# Editing a nanobody against a Bacillus LXG domain

The surface covered by this nanobody was mostly helical, with a connecting loop at one edge, and it mixed charged and polar side chains with hydrophobic ones. It belonged to an LXG domain-containing protein from Bacillus, of which the sequence here may be a single domain.

Target: MNAKLSEYGKYLQNMGSILIKLSDEIVFLSNSSGEDTHQKLVAYTKNFDENLKGLKTTKPPNIILEEHSILIHGLNEMSNAFQHMINSIDYTENNFNVDEYNVSLSIINKNKNSLLNTVEQILNKIIHSLF

Starting nanobody: QVQLVESGGGLVQPGGSLRLSCVASGFTFSDDLMNWFRQAPGKEREFVAGVGYSEGSTYYADSVKGRFTVSRDDAKNTVYLQMNSLKPEDTGVYYCKRNKKYSAPPLWGQGTQVTVSS

Folding the sequences together gives this model.
Amino acid sequence: MNAKLSEYGKYLQNMGSILIKLSDEIVFLSNSSGEDTHQKLVAYTKNFDENLKGLKTTKPPNIILEEHSILIHGLNEMSNAFQHMINSIDYTENNFNVDEYNVSLSIINKNKNSLLNTVEQILNKIIHSLF
Amino acid sequence: QVQLVESGGGLVQPGGSLRLSCVASGFTFSDDLMNWFRQAPGKEREFVAGVGYSEGSTYYADSVKGRFTVSRDDAKNTVYLQMNSLKPEDTGVYYCKRNKKYSAPPLWGQGTQVTVSS
Repeated sequence: MNAKLSEYGKYLQNMGSILIKLSDEIVFLSNSSGEDTHQKLVAYTKNFDENLKGLKTTKPPNIILEEHSILIHGLNEMSNAFQHMINSIDYTENNFNVDEYNVSLSIINKNKNSLLNTVEQILNKIIHSLF
Repeated sequence: QVQLVESGGGLVQPGGSLRLSCVASGFTFSDDLMNWFRQAPGKEREFVAGVGYSEGSTYYADSVKGRFTVSRDDAKNTVYLQMNSLKPEDTGVYYCKRNKKYSAPPLWGQGTQVTVSS
């Protein structure tokens, strides 16, 4: 296995883990304690964005080029949705924009399962190609 | 002096079109999420449309989907809202909002009035 395949696989696995945590429980995104919720959401989003950058800058195996393109588009949608969620919470002005929050949730809920399926498809193709 | 200035509002008949602009001064766009909000008299400010910081992903409130288009031109430090098939319900003051990536405090523009009336 070459170094680029191993590096891509690492980012993909990390991303899958990040998405599973979101899939298992949306509580940390929906818990409303103002500053604490905001800080947790920012930390989650930064970790998500770091792995997304890794996937964008690491060449995918040729056998998954189409799946990779679909994955990156969906992950970009999620990153923007997380920013909408962060922006809906203004704990310094004690203000919350429910419409912006709901747009974020709609995008997240729409994309989450499709992204997990795409990650699984990519992993299966890579594993299958080893033999 | 960091600010957002909206323009392009006005009076228009139902079914008409307007194009709003939001020009940033005192900073340049980078990792900024840019949104349009509106506020009708006696109502809370509501989200209309937004454009993301990467790849230009766009998001819309259900009430404007298919009629409004948001876009950004980072070279001109400008965000646009193209509003087509306008309805009386679209009447309100339209505000541009900027959030820096991961930042809590937003920057708001002063607003531009849009009135849809026969």

Every structure and binding outcome below came from prediction, and none from measurement. Residues are numbered sequentially along each chain, without an antibody numbering scheme. Edits were always to the binder, and each variant was compared with its parent, the best design up to that point.

## K101R

The predicted change in binding for K101R, in CDR3, was a decrease. The lysine had formed a salt bridge with target D49. Arginine kept the positive charge, but the variant had no reliable docked structure, so contacts could not explain the drop. The starting design remained the parent.

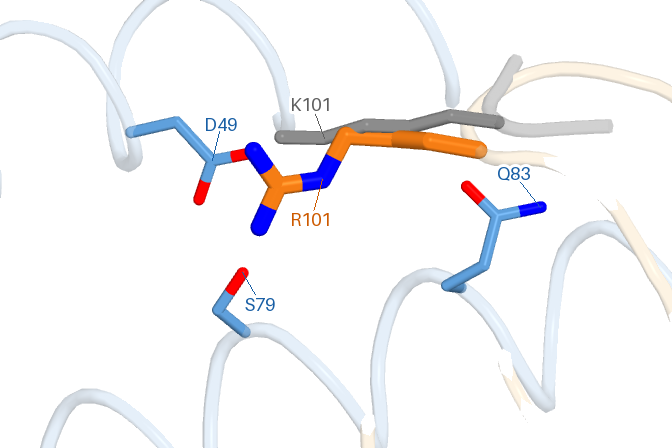
K101R near target D49, S79 and Q83, with the old side chain in gray, the new one in orange and target residues in blue. Only one of the repeated predictions is pictured each time, with dashes for its possible hydrogen bonds; a bond that most other predictions lack is treated as absent in the text.

## Y53N and K101N

Checked computationally, Y53N with K101N looked like a downgrade. In the parent, Y53 of CDR2 rested against target Q83 while K101 paired with target D49. The asparagines removed an aromatic ring and a charge together, and the binder could no longer be placed with confidence. Either loss could have mattered, and neither edit was kept.

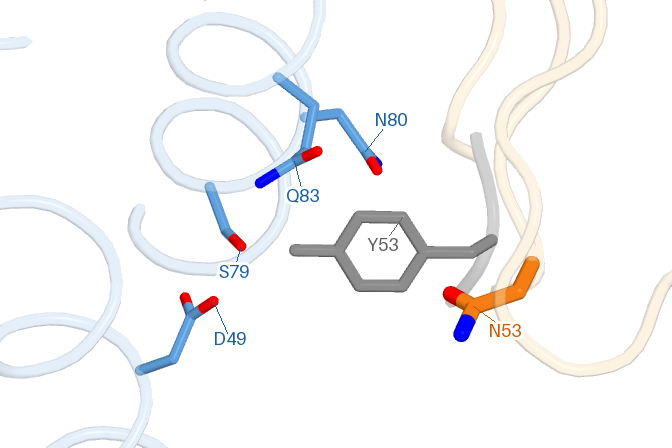
Y53N near target D49, S79, N80 and Q83, with the variant laid onto the parent's pose.

## L33T

With L33T, in CDR1, predicted engagement of the target improved greatly. Leucine had leaned on target Q83 and H84, whereas the smaller threonine touched only Q83. Binder Y59 traded its hydrogen bond to the target N80 side chain for bonds to the backbone of N80 and A81, and binder N99 lost its bond to target N87. Less bulk may have let the binder settle better against this polar helix. The variant became the parent.

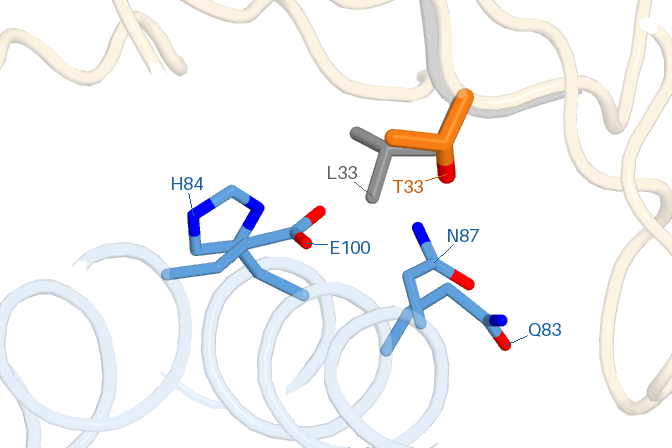
L33T with target Q83, H84, N87 and E100.

## P105R

Under P105R, interaction with the target was predicted to be more favorable. This CDR3 proline had made no lasting contact, but arginine lay against Y91 and T92 in the target's loop. Binder A104 gained packing on target I89 and a backbone-to-backbone hydrogen bond with Y91, and framework R45 formed a salt bridge with target E93. A longer side chain and a freer backbone plausibly helped CDR3 fit the loop. R105 was carried forward alongside T33.

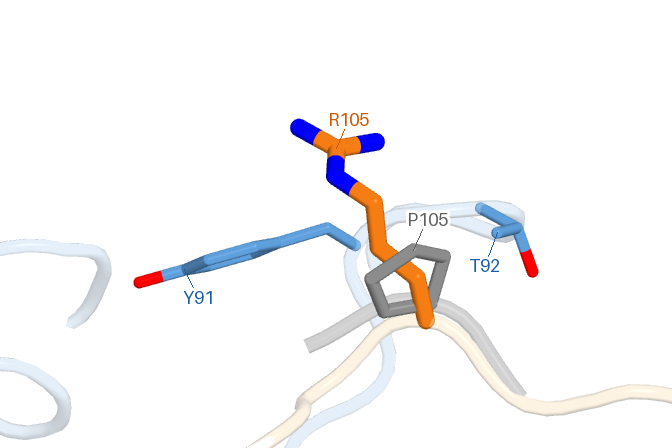
P105R beside target Y91 and T92.

## Y102R

Introducing Y102R into CDR3 sharply lowered the predicted affinity. The tyrosine had packed against target V42, T45 and K46 and hydrogen-bonded to D49, while its backbone bonded to H38 and Q83. With arginine, no dependable pose emerged. A flexible, charged chain was probably a poor substitute for a flat ring on this helix, and the parent stood.

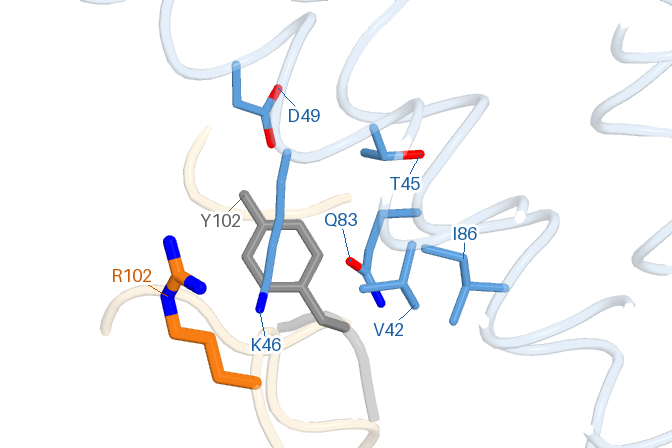
Y102R near target V42, T45, K46, D49, Q83 and I86, with the variant overlaid on the parent's pose.

## A104S

With A104S, the complex was expected to form less readily. The CDR3 alanine had nestled against target H38, I89 and Y91. Serine still touched H38 and Y91 and made a hydrogen bond to Y91, but it lost I89 and the backbone pairing with Y91. Binder R105 also left the target loop, and binder R45 parted from target E93. The added hydroxyl seemed to unsettle a snug, largely nonpolar fit, so alanine stayed.

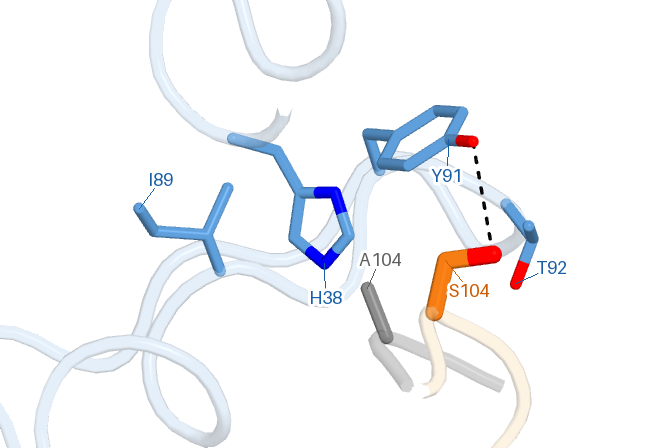
A104S among target H38, I89, Y91 and T92.

## Y53F and K101R

For Y53F with K101R, the computed change in binding was a decline. Phenylalanine kept the packing on target Q83 and added some on N80, but lacked the hydroxyl that had bonded to S79. R101 preserved the salt bridge with target D49. Binder S57 gained a bond to target E77, while framework F37 and R45 lost touch with target E100 and E93, respectively. The cost could not be assigned to either edit, and both were dropped.

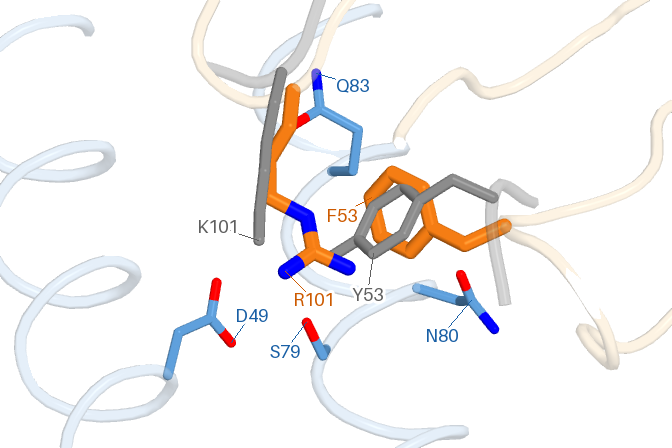
Y53F and K101R with target D49, S79, N80 and Q83.

## S103D and A104S

In silico, the CDR3 pair S103D and A104S looked like a step down. S103 had only grazed the target, and aspartate did little more. S104 hydrogen-bonded to target H38 and packed on I86, giving up alanine's hold on I89 and Y91. The bridge from binder R45 to target E93 also disappeared. A104S had already been unfavorable alone, so the aspartate's role remained unclear. The parent was unchanged.

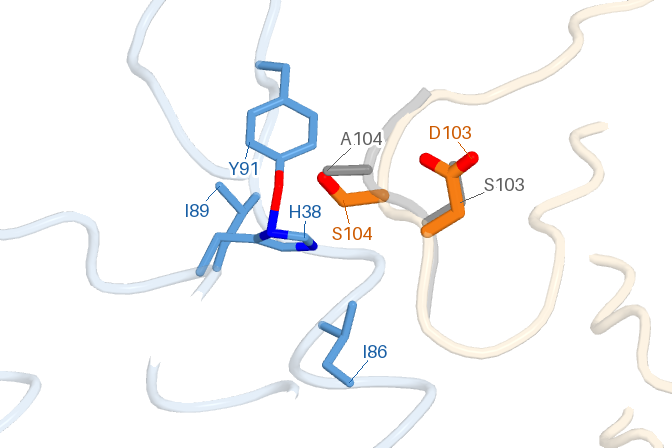
S103D and A104S near target H38, I86, I89 and Y91.

## K101R with T33 and R105 in place

On this parent, K101R reduced predicted engagement. Arginine retained the salt bridge to target D49 and added a hydrogen bond to S79. However, binder A104 lost its packing on target I89 and its backbone bond with Y91, and binder R45 lost target E93. The local gain apparently did not pay for a looser grip on the loop, and lysine was retained.

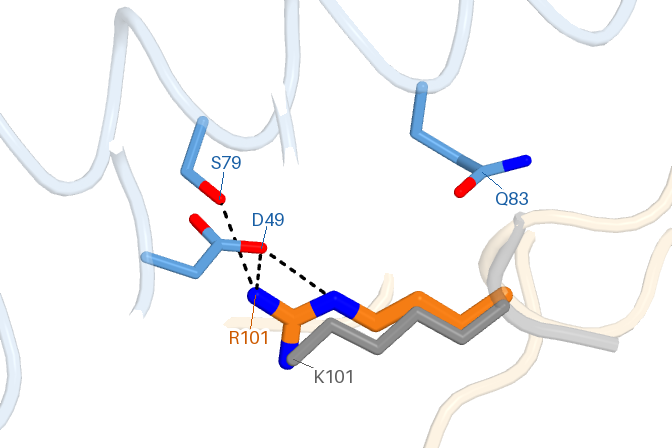
K101R beside target D49, S79 and Q83.

## D31G and K101R

With D31G and K101R together, the modelled interaction was favored over the parent's. Position 31, in CDR1, made no persistent contact as either residue. R101 kept target D49 and now both packed against and hydrogen-bonded to Q83. Binder N35 bonded to target E100, binder Y53 gained packing on S79 and N80, and the loop contacts survived.

Since K101R alone had fallen short on the same parent, D31G made the difference in this pairing. Its effect was presumably indirect, perhaps through added flexibility or the removal of a negative charge. Both edits entered the new parent.

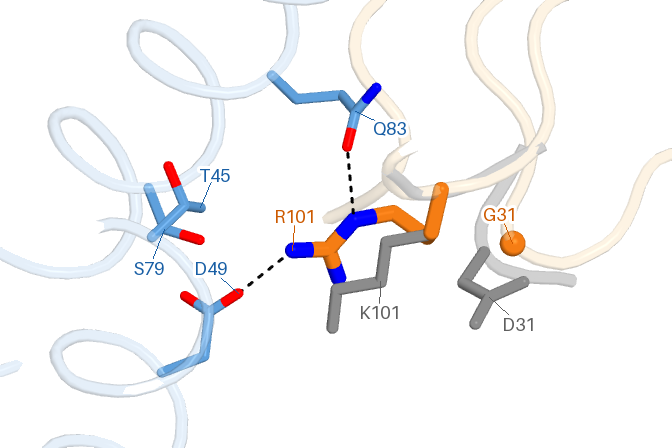
D31G and K101R, shown with target T45, D49, S79 and Q83.

## Y53V

Introducing Y53V lowered the computed affinity by a wide margin. Tyrosine had spread across target S79, N80 and Q83, with hydrogen bonds to S79 and N80, whereas valine merely brushed N80. Binder Y59, R101 and R45 also lost bonds to target N80, Q83 and E93, respectively. Valine was probably too short to cover this stretch of helix, and it was not kept.

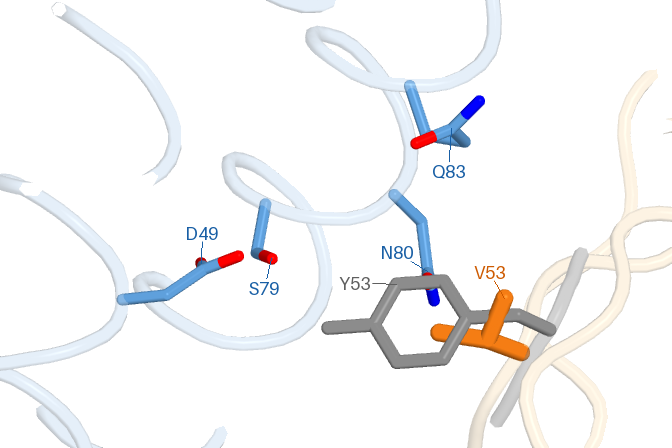
Y53V with target D49, S79, N80 and Q83.

## Y59S and Y102S

With Y59S and Y102S, the complex was predicted to form far less readily. Y59 of CDR2 had lain across target N80, H84, V103 and I107, and Y102 had covered V42, T45 and K46. The double serine variant had no credible pose. Losing both rings likely removed much of the buried surface, though their shares could not be separated. The parent kept its tyrosines.

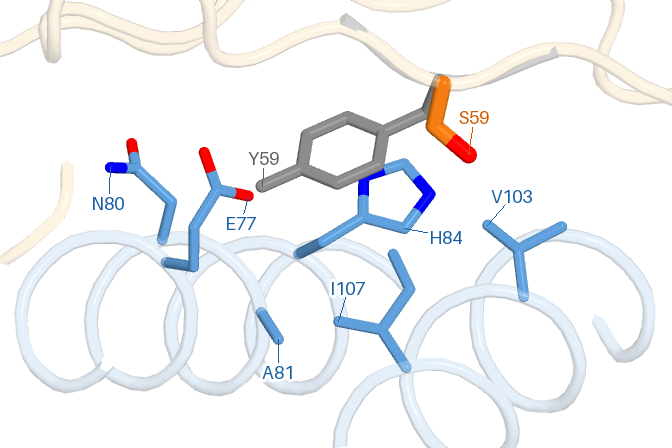
Y59S near target E77, N80, A81, H84, V103 and I107, with the variant placed on the parent's pose.

## R101L and S103D

The predicted change in binding for R101L with S103D was a large decrease. Leucine still packed on target Q83 but could neither hydrogen-bond to it nor form a salt bridge with D49. D103 scarcely reached the target. Binder Y102 lost its backbone bond to target H38, and contacts with target I89 and E93 went too. The missing charge pair was a plausible cause, though the aspartate may have contributed. Neither edit went forward.

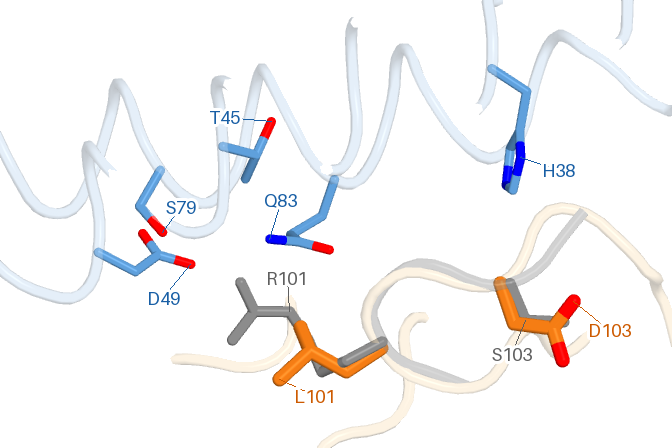
R101L and S103D near target H38, T45, D49, S79 and Q83.

## Y59F

Checked by modelling, Y59F looked like a weaker binder. Phenylalanine preserved the packing on target N80, H84, V103 and I107 and added A81, but could not hydrogen-bond to the N80 backbone. Farther away, binder A104 and R45 lost contacts with the target loop. The hydroxyl may have helped set the angle of the whole binder, and Y59 stayed.

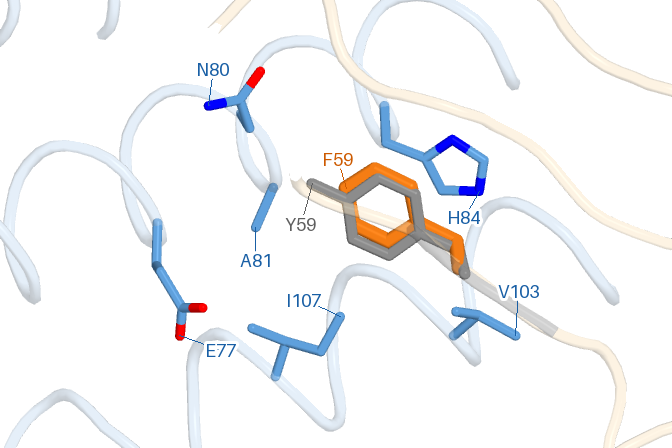
Y59F among target E77, N80, A81, H84, V103 and I107.

## N35D and S57R

Predicted engagement with N35D and S57R was much reduced relative to the parent. In CDR1, N35D replaced a hydrogen bond to target E100 with a negative charge beside that glutamate. In CDR2, S57 had bonded to target E77 and N80; arginine formed a salt bridge with E77 but let go of N80. Binder S54 lost its backbone bond to N80 as well. Repulsion and crowding could both have contributed, and the pair was discarded.

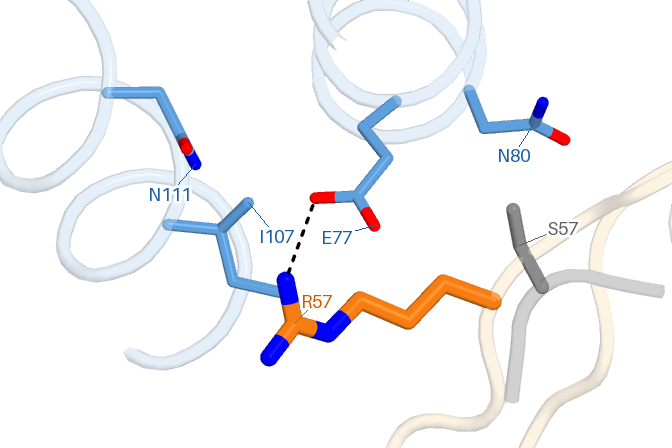
S57R with target E77, N80, I107 and N111.

## S57R and Y102K

Under S57R with Y102K, interaction was predicted to be strongly disfavored. Long, positive side chains replaced the serine at target E77 and N80 and the tyrosine at target V42, T45, K46 and D49. No trustworthy pose was found. The result echoed the other replacements of Y102, but S57R could have shared the responsibility. The parent stood.

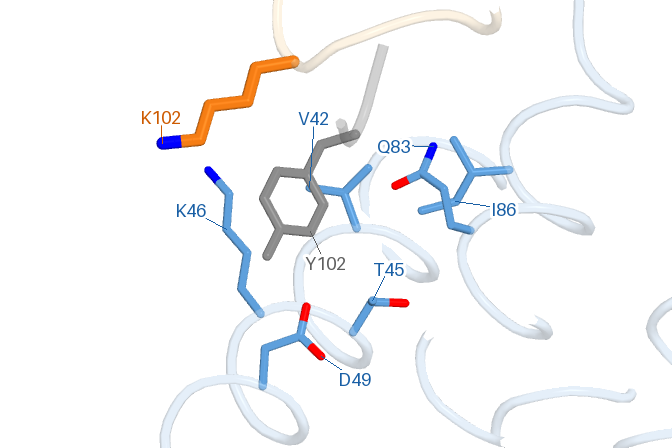
Y102K near target V42, T45, K46, D49, Q83 and I86, with the variant superimposed on the parent's pose.

## The resulting design

The best design carried D31G, L33T, K101R and P105R. It was predicted to bind far better than the start, with a confidently modelled interface.

Final nanobody: QVQLVESGGGLVQPGGSLRLSCVASGFTFSGDTMNWFRQAPGKEREFVAGVGYSEGSTYYADSVKGRFTVSRDDAKNTVYLQMNSLKPEDTGVYYCKRNKRYSARPLWGQGTQVTVSS

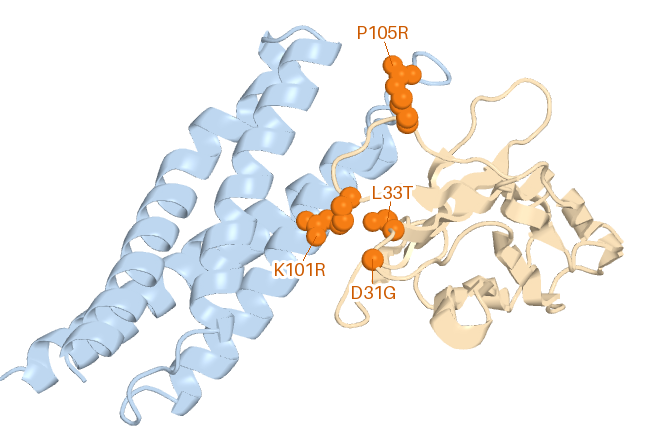
The whole final complex, with the target in pale blue, the binder in pale orange and side chains that differ from the start as orange spheres.

## What this target wants

The predictions favored tyrosines on the helices: binder Y102 over target V42, T45 and K46, Y53 along S79 to Q83, and Y59 across N80, H84, V103 and I107. At position 59, the hydroxyl mattered in addition to the ring. Threonine was preferred to leucine at binder position 33, and the best design kept a small, polar serine at 57.

At the target's loop, the predictions favored alanine at binder position 104 and arginine at 105. The salt bridge from binder R45 to target E93 vanished in many poorer variants, making it a useful sign of fit. Target D49 appeared to want a positive partner at binder position 101, although arginine beat lysine only alongside G31. Target E100 was met by binder K97 and the neutral N35.

The models argued against replacing the tyrosines with small or charged residues and against adding a hydroxyl at 104. Acids at binder positions 35 and 103 and arginine at 57 also fared poorly, though only ever in combination with other edits. Above all, the predictions favored holding the helices and the loop together, since a new local bond did not make up for losing contact elsewhere.